The target is an Arm DNA-binding domain-containing protein from Flavobacteriaceae, possibly represented by a single domain.

Target sequence: MQTNSTFSVLFFTRKPRGKSKNHSVYARVTINGKCSEISLKRSVSLNNWDSHKGRALGNNEKARVLNLYLDRVYNKFLDCHKQLIEEGISL

Starting nanobody (VHH), numbered sequentially along the chain: QVQLQESGGGLVQAGGSLRLSCAASEHSIIFYDLGWFRQAPGKEREFVAAIDASDGSTYYADSVKGRFTISRDNAKRTQYLQMSSLKPEDTAVYYCAADLALEISTDPDEWDYWGQGTQVTVSS

This is the structural model for those sequences.
């Protein structure tokens, strides 16, 4: 059963300034159509990023560590959303 | 880009009370853990208090437990530090901070965003 409030998170990358090959990882959090974009202060090369899944590619330690971090960030944002509902706050 | 601004500092007598406020520039602040640090002249910036964004858990330095209370009002994008039973050793510049960490840290180097600071002076 869905709640009356919508919530989604998309992890995506942005091109670096300059010539770095590593892209910055961001989260786009959308609650009831209102969007916030947050830098996660992490980077990944474009070749190692799956834009459809919003996750790092590969069976290596760097990918595993980044994807665990993204999962924990998602859960933190979900809990923040639950807190807002309990407080009756609209974004 | 989160911007933070402290207010409410000033001169107060020992045993007195003071409430500090920290306002944030963006609604995205609701996803950040919020905290307070302080720095007395000649000393390193030290942890005072923090509040977790996800469950509202609060954390305090031993030196302020029972005297200081951190809180947040997400609707106003503001956090507060209520200080009671103030002592001269609480004299410092107080900084609010925000971080998108998964766990609260007492190390100031782990916090990404900072206010400019507000002076609190406790006279004996």
């Amino acid at each position: 059963m869905q709640t009356n409030s919508t919530f989604s998170v998309l992890f995506f990358t942005r091109k670096p300034r300059g010539k770095s090959k590593n892209h910055s990882v961001y989260a786009r959090v959308t609650i009831n159509g209102k969007c916030s974009e947050i830098s996660l202060k992490r980077s990944v090369s474009l070749n190692n990023w799956d834009s459809h899944k919003g996750r790092a590619l590969g069976n290596n330690e760097k990918a595993r560590v980044l994807n665990l971090y993204l999962d924990r960030v998602y859960n933190k944002f979900l809990d923040c959303h639950k807190q807002l509902i309990e407080e009756g706050i609209s974004l | 880009q989160v911007q933070l601004q402290e207010s409410g500092g000033g001169l107060v007598q020992a045993g007195g009370s003071l409430r500090l406020s920290c306002a944030a520039s963006e609604h995205s602040i609701i996803f950040y853990d919020l905290g307070w640090f302080r720095q007395a002249p000649g000393k390193e910036r030290e942890f005072v208090a923090a509040i977790d964004a996800s469950d509202g858990s609060t954390y305090y330095a031993d030196s302020v437990k029972g005297r200081f209370t951190i809180s947040r009002d997400n609707a106003k994008r503001t956090q507060y530090l209520q200080m009671s039973s103030l002592k001269p050793e609480d004299t410092a510049v107080y900084y609010c901070a925000a971080d998108l960490a998964l766990e609260i840290s007492t190390d100031p180097d782990e916090w990404d965003y900072w206010g400019q600071g507000t002076q609190v002076t406790v006279s004996s």

All structures and binding outcomes described here come from computed models, not measurements.

The first candidate carries D55N/A101I. Binder Asp55 in CDR2 grazes target Gln83, and Ala101 in CDR3 hydrogen-bonds through its backbone to target Lys76. Compared with the starting design, it shows a predicted gain in affinity and becomes the incumbent, on which subsequent candidates are built. Both contacts persist, while binder Phe31, Ser54 and Leu100 newly meet target Ser36, Asp79 and Lys76, respectively. The gain may reflect closer overall seating.

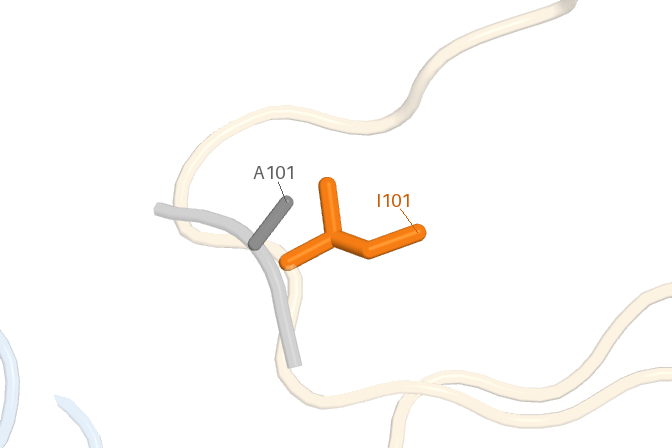
A101I, with no target residue near enough to draw; close-ups show old side chains in gray, new ones in orange and target residues in blue. Throughout, dashed lines are the polar contacts of just the one model drawn; the description keeps to bonds found in a majority of the models.

F31D/D99Q alters binder Phe31 in CDR1, which lies against target Val29, Ile31, Ser36, Ile38, Phe77 and Cys80, and Asp99 in CDR3, which forms a salt bridge with target Lys41. The result is a large predicted affinity loss. No reliable binding mode emerges, plausibly because a carboxylate is costly to bury in this mostly hydrophobic pocket.

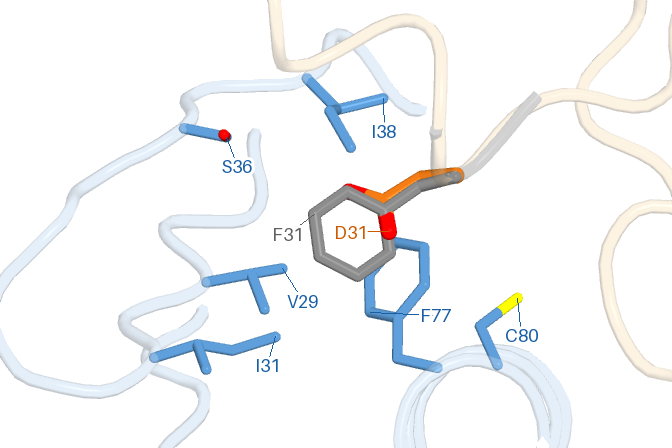
F31D, overlaid on the earlier design's pose, with target Val29, Ile31, Ser36, Ile38, Phe77 and Cys80.

A53R/D99K replaces binder Ala53, a CDR2 residue that skims target Cys80, and reverses the charge paired with target Lys41. With these substitutions, binding is likely to be much poorer. Arg53 rests against Cys80, but Lys99 finds no stable partner, and the contacts gained by the first candidate disappear. Despite new hydrogen bonds from the framework to target Gln83 and Glu87, added positive charge may be unwelcome near the target's lysines.

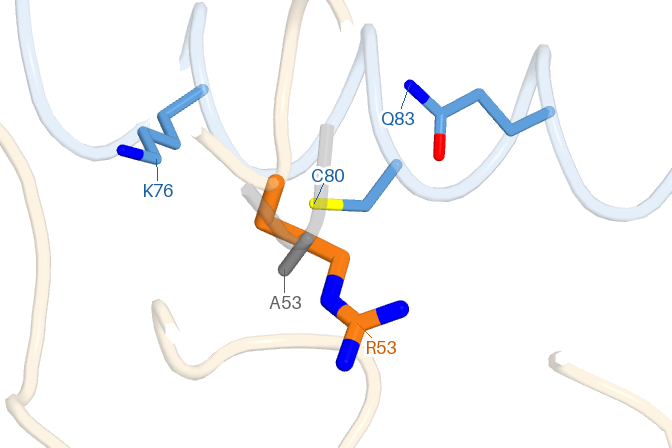
A53R with target Lys76, Cys80 and Gln83.

In Y32W/D52Q/S54G, the original Tyr32 (CDR1) contacts target Ile38, Asp52 (CDR2) pairs with target Lys76, and Ser54 (CDR2) meets target Asp79. Relative to the incumbent, this binder shows a modelled loss of affinity. Trp32 keeps Ile38, but Gln52 disengages and Gly54 only brushes the target helix. Weaker CDR2 contact is one possible cause.

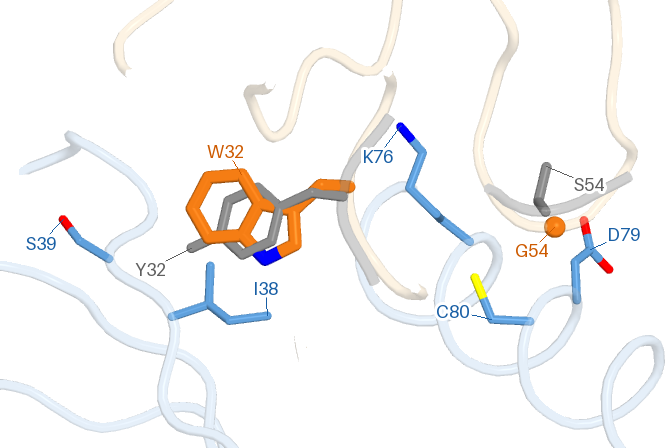
S54G and Y32W with target Ile38, Ser39, Lys76, Asp79 and Cys80.

F31M/A53V changes the binder's pocket-filling ring and the alanine beside target Cys80. A large affinity loss is predicted. Val53 contacts Cys80 more fully, but Met31 retains only target Ile31, Phe77 and Cys80. A flexible hydrophobic chain probably fills the pocket less well than a phenyl ring.

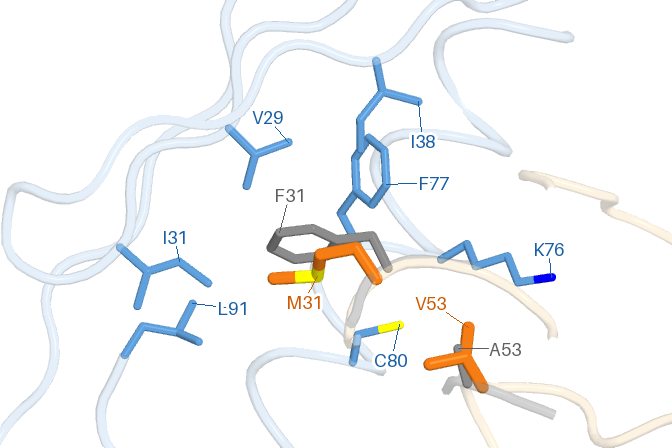
F31M and A53V with target Val29, Ile31, Ile38, Lys76, Phe77, Cys80 and Leu91.

H27D/F31Y/Y32N falls entirely in CDR1, where His27 lies against target Lys34, Phe31 occupies the pocket and Tyr32 covers target Ile38. Binding is expected to be much poorer. Asp27 forms a salt bridge with Lys34, but Tyr31 exchanges target Val29, Ser36 and Ile38 for Leu91, and Asn32 has no lasting contact. Reduced coverage of the target strands likely outweighs the new ion pair.

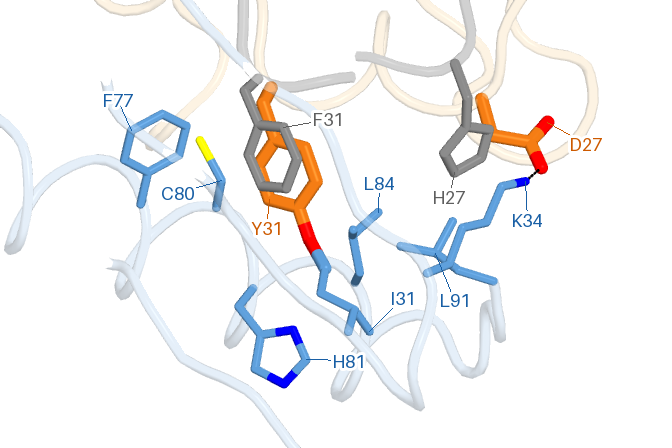
F31Y and H27D with target Ile31, Lys34, Phe77, Cys80, His81, Leu84 and Leu91.

F31R/Y32I/S54G replaces both of these CDR1 aromatics and the serine at target Asp79. Against the incumbent, the candidate shows a large predicted loss of affinity. Its placement on the target is uncertain, consistent with the pocket disfavoring charge of either sign.

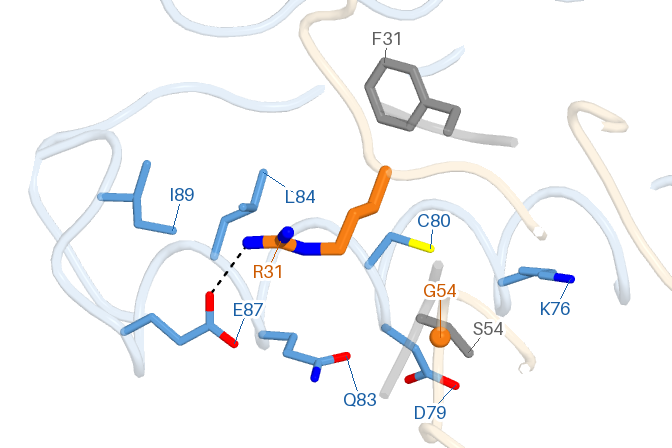
F31R and S54G with target Lys76, Asp79, Cys80, Gln83, Leu84, Glu87 and Ile89.

Y32F/L100Y removes the hydroxyl from the ring on target Ile38 and enlarges Leu100, a CDR3 residue touching target Val73, Lys76 and Phe77. The prediction is an affinity loss. Phe32 keeps Ile38 and Tyr100 additionally reaches target Ile38 and Leu40, although binder Asp112 loses its packing against target Lys41. These contacts do not clearly explain the decline; placing a hydroxyl among nonpolar side chains may contribute.

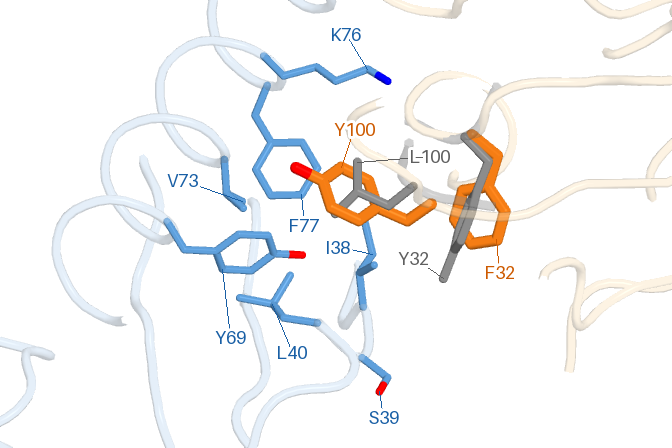
L100Y and Y32F with target Ile38, Ser39, Leu40, Tyr69, Val73, Lys76 and Phe77.

Y32H/L100P/Y113F alters the same two positions and Tyr113, which lightly touches target Ser39. If these substitutions are made, binding is likely to be poorer. His32 only grazes Ile38, Pro100 leaves the target helix for Ile38, and Phe113 disengages. Diminished hydrophobic contact is a reasonable explanation.

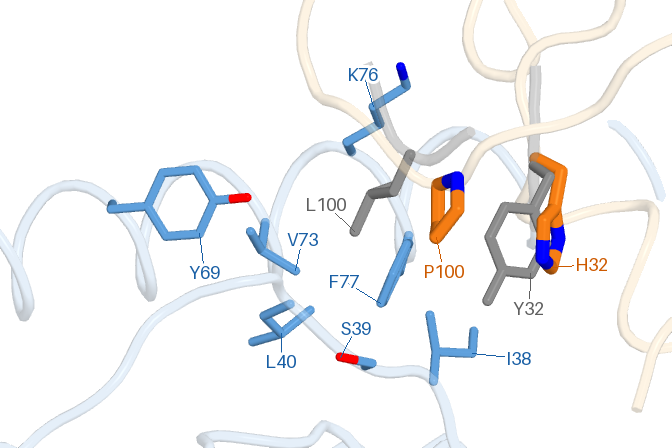
L100P and Y32H with target Ile38, Ser39, Leu40, Tyr69, Val73, Lys76 and Phe77.

H27D/N55S changes the binder residues beside target Lys34 and Gln83. Compared with the incumbent, it shows essentially no change in predicted affinity and is not retained. Neither new residue holds a contact, so both positions appear peripheral. This also points to positions 31 and 32 as the source of the H27D/F31Y/Y32N loss.

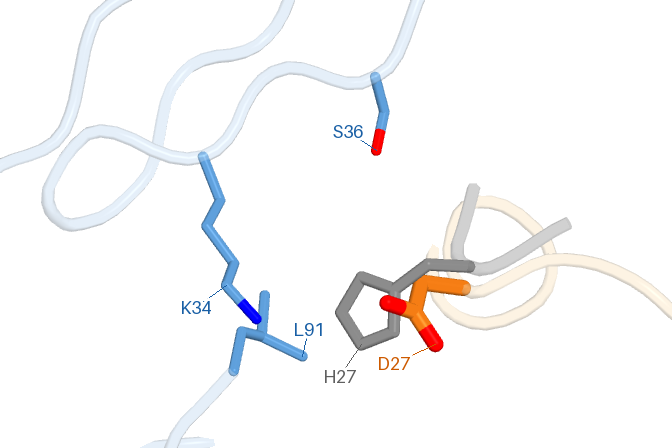
H27D with target Lys34, Ser36 and Leu91.

Y32K/D99P replaces the ring on target Ile38 and the aspartate paired with target Lys41. A large computed affinity loss follows. Lys32 scarcely reaches Ile38, Pro99 has no stable partner, and binder Phe31 and Leu100 lose target Ser36 and Lys76, respectively. Lysine is probably a poor cover for Ile38, and proline may distort CDR3.

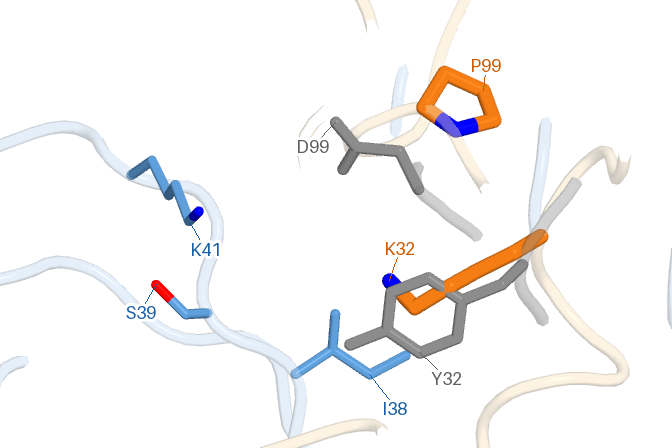
Y32K and D99P with target Ile38, Ser39 and Lys41.

A53L/D99S/L100I involves binder residues facing target Cys80, Lys41 and the Val73–Phe77 stretch of helix, respectively. Binding is expected to be poorer. Leu53 remains marginal, Ser99 disengages and Ile100 keeps only Phe77, while binder Leu102 loses target Val73 and Lys76. Branching close to the backbone at position 100 may hinder the loop's fit against the helix.

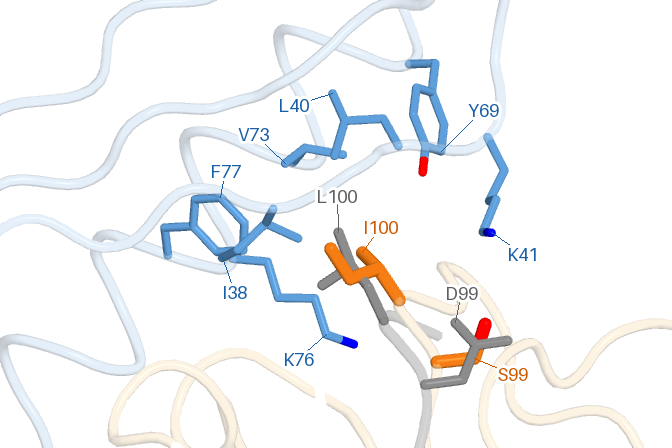
L100I and D99S with target Ile38, Leu40, Lys41, Tyr69, Val73, Lys76 and Phe77.

N55D/I101G restores the original aspartate near target Gln83 and removes the side chain from the residue whose backbone binds target Lys76. Relative to the incumbent, modelled affinity falls. The backbone hydrogen bond survives, but binder Phe31, Asp52 and Ser54 lose target Ser36, Lys76 and Asp79, respectively. Glycine's flexibility or the restored charge near target Asp79 could be responsible.

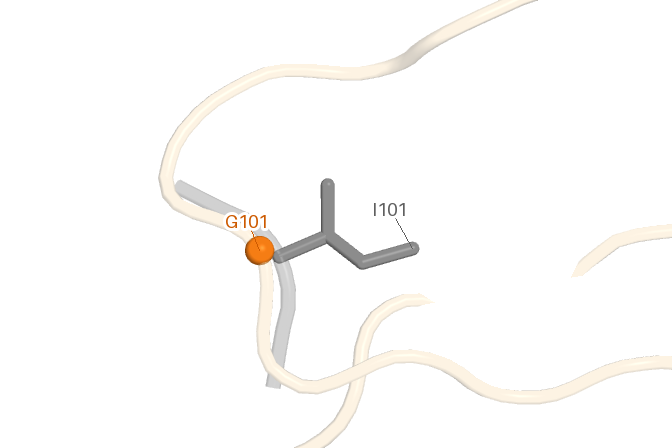
I101G, with no target residue near enough to draw.

F31M/D99Y/L100F changes the pocket phenylalanine, the partner of target Lys41 and the leucine on the target helix. The candidate gives a predicted affinity loss. Tyr99 leans on Lys41 and Phe100 extends to target Ile38 and Leu40, but Met31 again misses target Val29, Ser36 and Ile38. The decline is smaller than with F31M/A53V, so the CDR3 changes may partly offset an underfilled pocket.

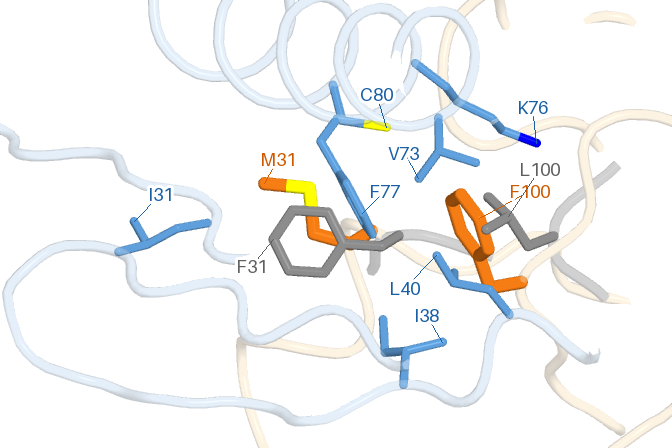
F31M and L100F with target Ile31, Ile38, Leu40, Val73, Lys76, Phe77 and Cys80.

F31Y/D99Q/D112E alters the pocket residue and both CDR3 aspartates that form salt bridges with target Lys41. Binding is likely to be much poorer. Tyr31 reaches target Phe7 and hydrogen-bonds to His81 but leaves Val29, Ser36 and Ile38, and neither Gln99 nor Glu112 engages Lys41. A displaced ring and an unpaired lysine may both contribute.

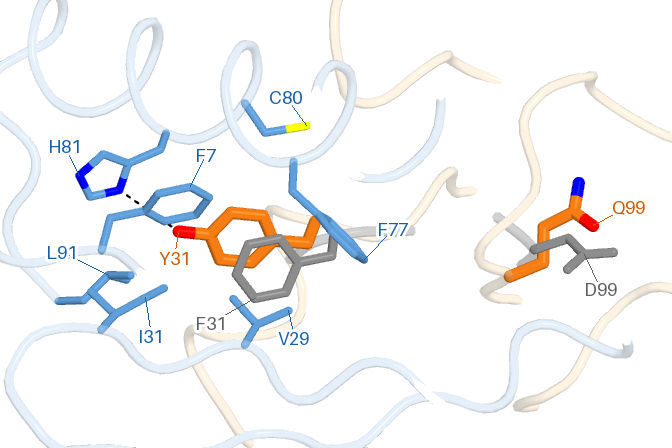
F31Y and D99Q with target Phe7, Val29, Ile31, Phe77, Cys80, His81 and Leu91.

S28A/Y32T shrinks the CDR1 residues resting on target Ser36 and Ile38. Compared with the incumbent, this binder shows a large predicted loss of affinity. Both contacts become marginal, and binder Phe31 also loses Ile38, suggesting that its neighbors help position it.

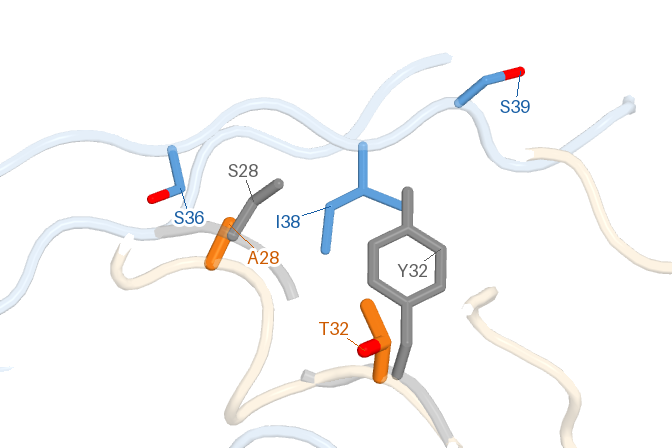
S28A and Y32T with target Ser36, Ile38 and Ser39.

Y32D/L100S/L102P replaces binder Tyr32 on target Ile38, Leu100 on the target helix, and Leu102, which lies along target Tyr69, Arg72, Val73 and Lys76. The computed affinity loss is large. The complex cannot be modelled with confidence, probably because both loops give up hydrophobic surface at once.

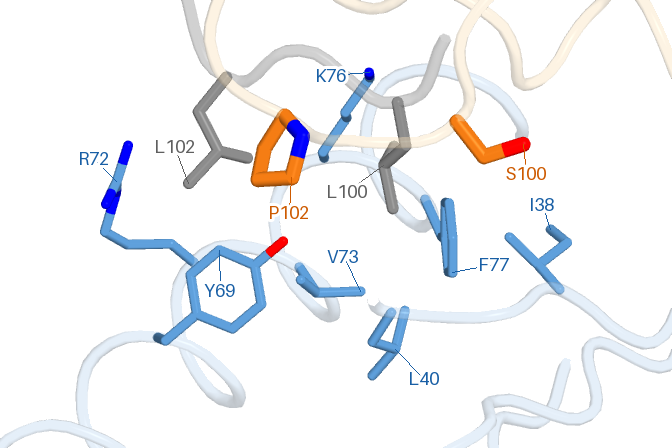
L102P and L100S with target Ile38, Leu40, Tyr69, Arg72, Val73, Lys76 and Phe77.

D99L/L100F/I101A changes consecutive CDR3 residues: the aspartate paired with target Lys41, the leucine against target Val73, Lys76 and Phe77, and the isoleucine whose backbone binds Lys76. With these substitutions, binding is likely to be better, and the candidate becomes the incumbent. Phe100 keeps the helix contacts, adds target Ile38 and Leu40, and forms a backbone hydrogen bond to Lys41. Ala101 retains its hydrogen bond. Leu99 only grazes Lys41, which stays paired with binder Asp112, while binder Asp52 and Leu102 lose Lys76. A phenyl ring spanning strand and helix plausibly drives the gain, although no candidate isolates it.

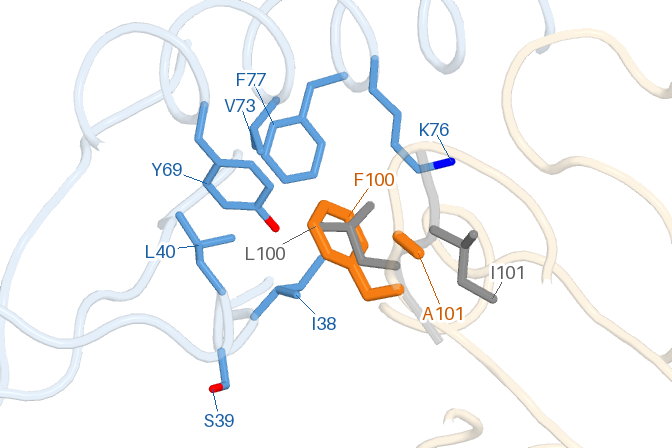
L100F and I101A with target Ile38, Ser39, Leu40, Tyr69, Val73, Lys76 and Phe77.

This is the best design overall, with a confidently modelled interface and a large predicted affinity gain over the start. It carries D55N/D99L/L100F, position 101 having returned to alanine.

Final sequence: QVQLQESGGGLVQAGGSLRLSCAASEHSIIFYDLGWFRQAPGKEREFVAAIDASNGSTYYADSVKGRFTISRDNAKRTQYLQMSSLKPEDTAVYYCAALFALEISTDPDEWDYWGQGTQVTVSS

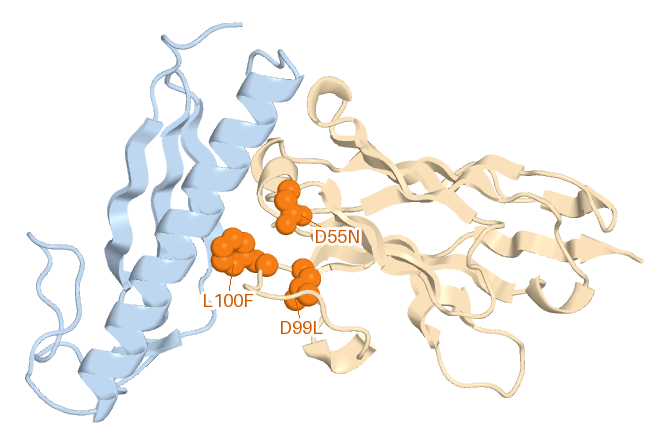
The final complex, with the target in pale blue, the binder in pale orange and side chains that differ from the start as orange spheres.

For this target, the predictions favor hydrophobic coverage of the surface between its strands and helix. Binder Phe31 fills the pocket around target Val29, Ile31, Ile38, Phe77 and Cys80, while Phe100 spans target Ile38, Leu40, Val73, Lys76 and Phe77. Binder Tyr32 on target Ile38, Ser28 on Ser36 and Leu102 along Tyr69, Arg72 and Val73 support them. The target's lysines suit acidic and backbone partners: binder Asp33 and the backbone of residue 101 for Lys76, and Asp112 and the backbone of residue 100 for Lys41. The salt bridges from binder Asp52 and Asp99 appear dispensable in the final design, and positions 27 and 55 seem tolerant.

The predictions argue against charge, methionine or tyrosine at binder position 31, small or polar replacements at 32, and serine, proline or isoleucine at 100. Every candidate that replaces Phe31 or Tyr32 is predicted to bind less well, although each carries other substitutions too.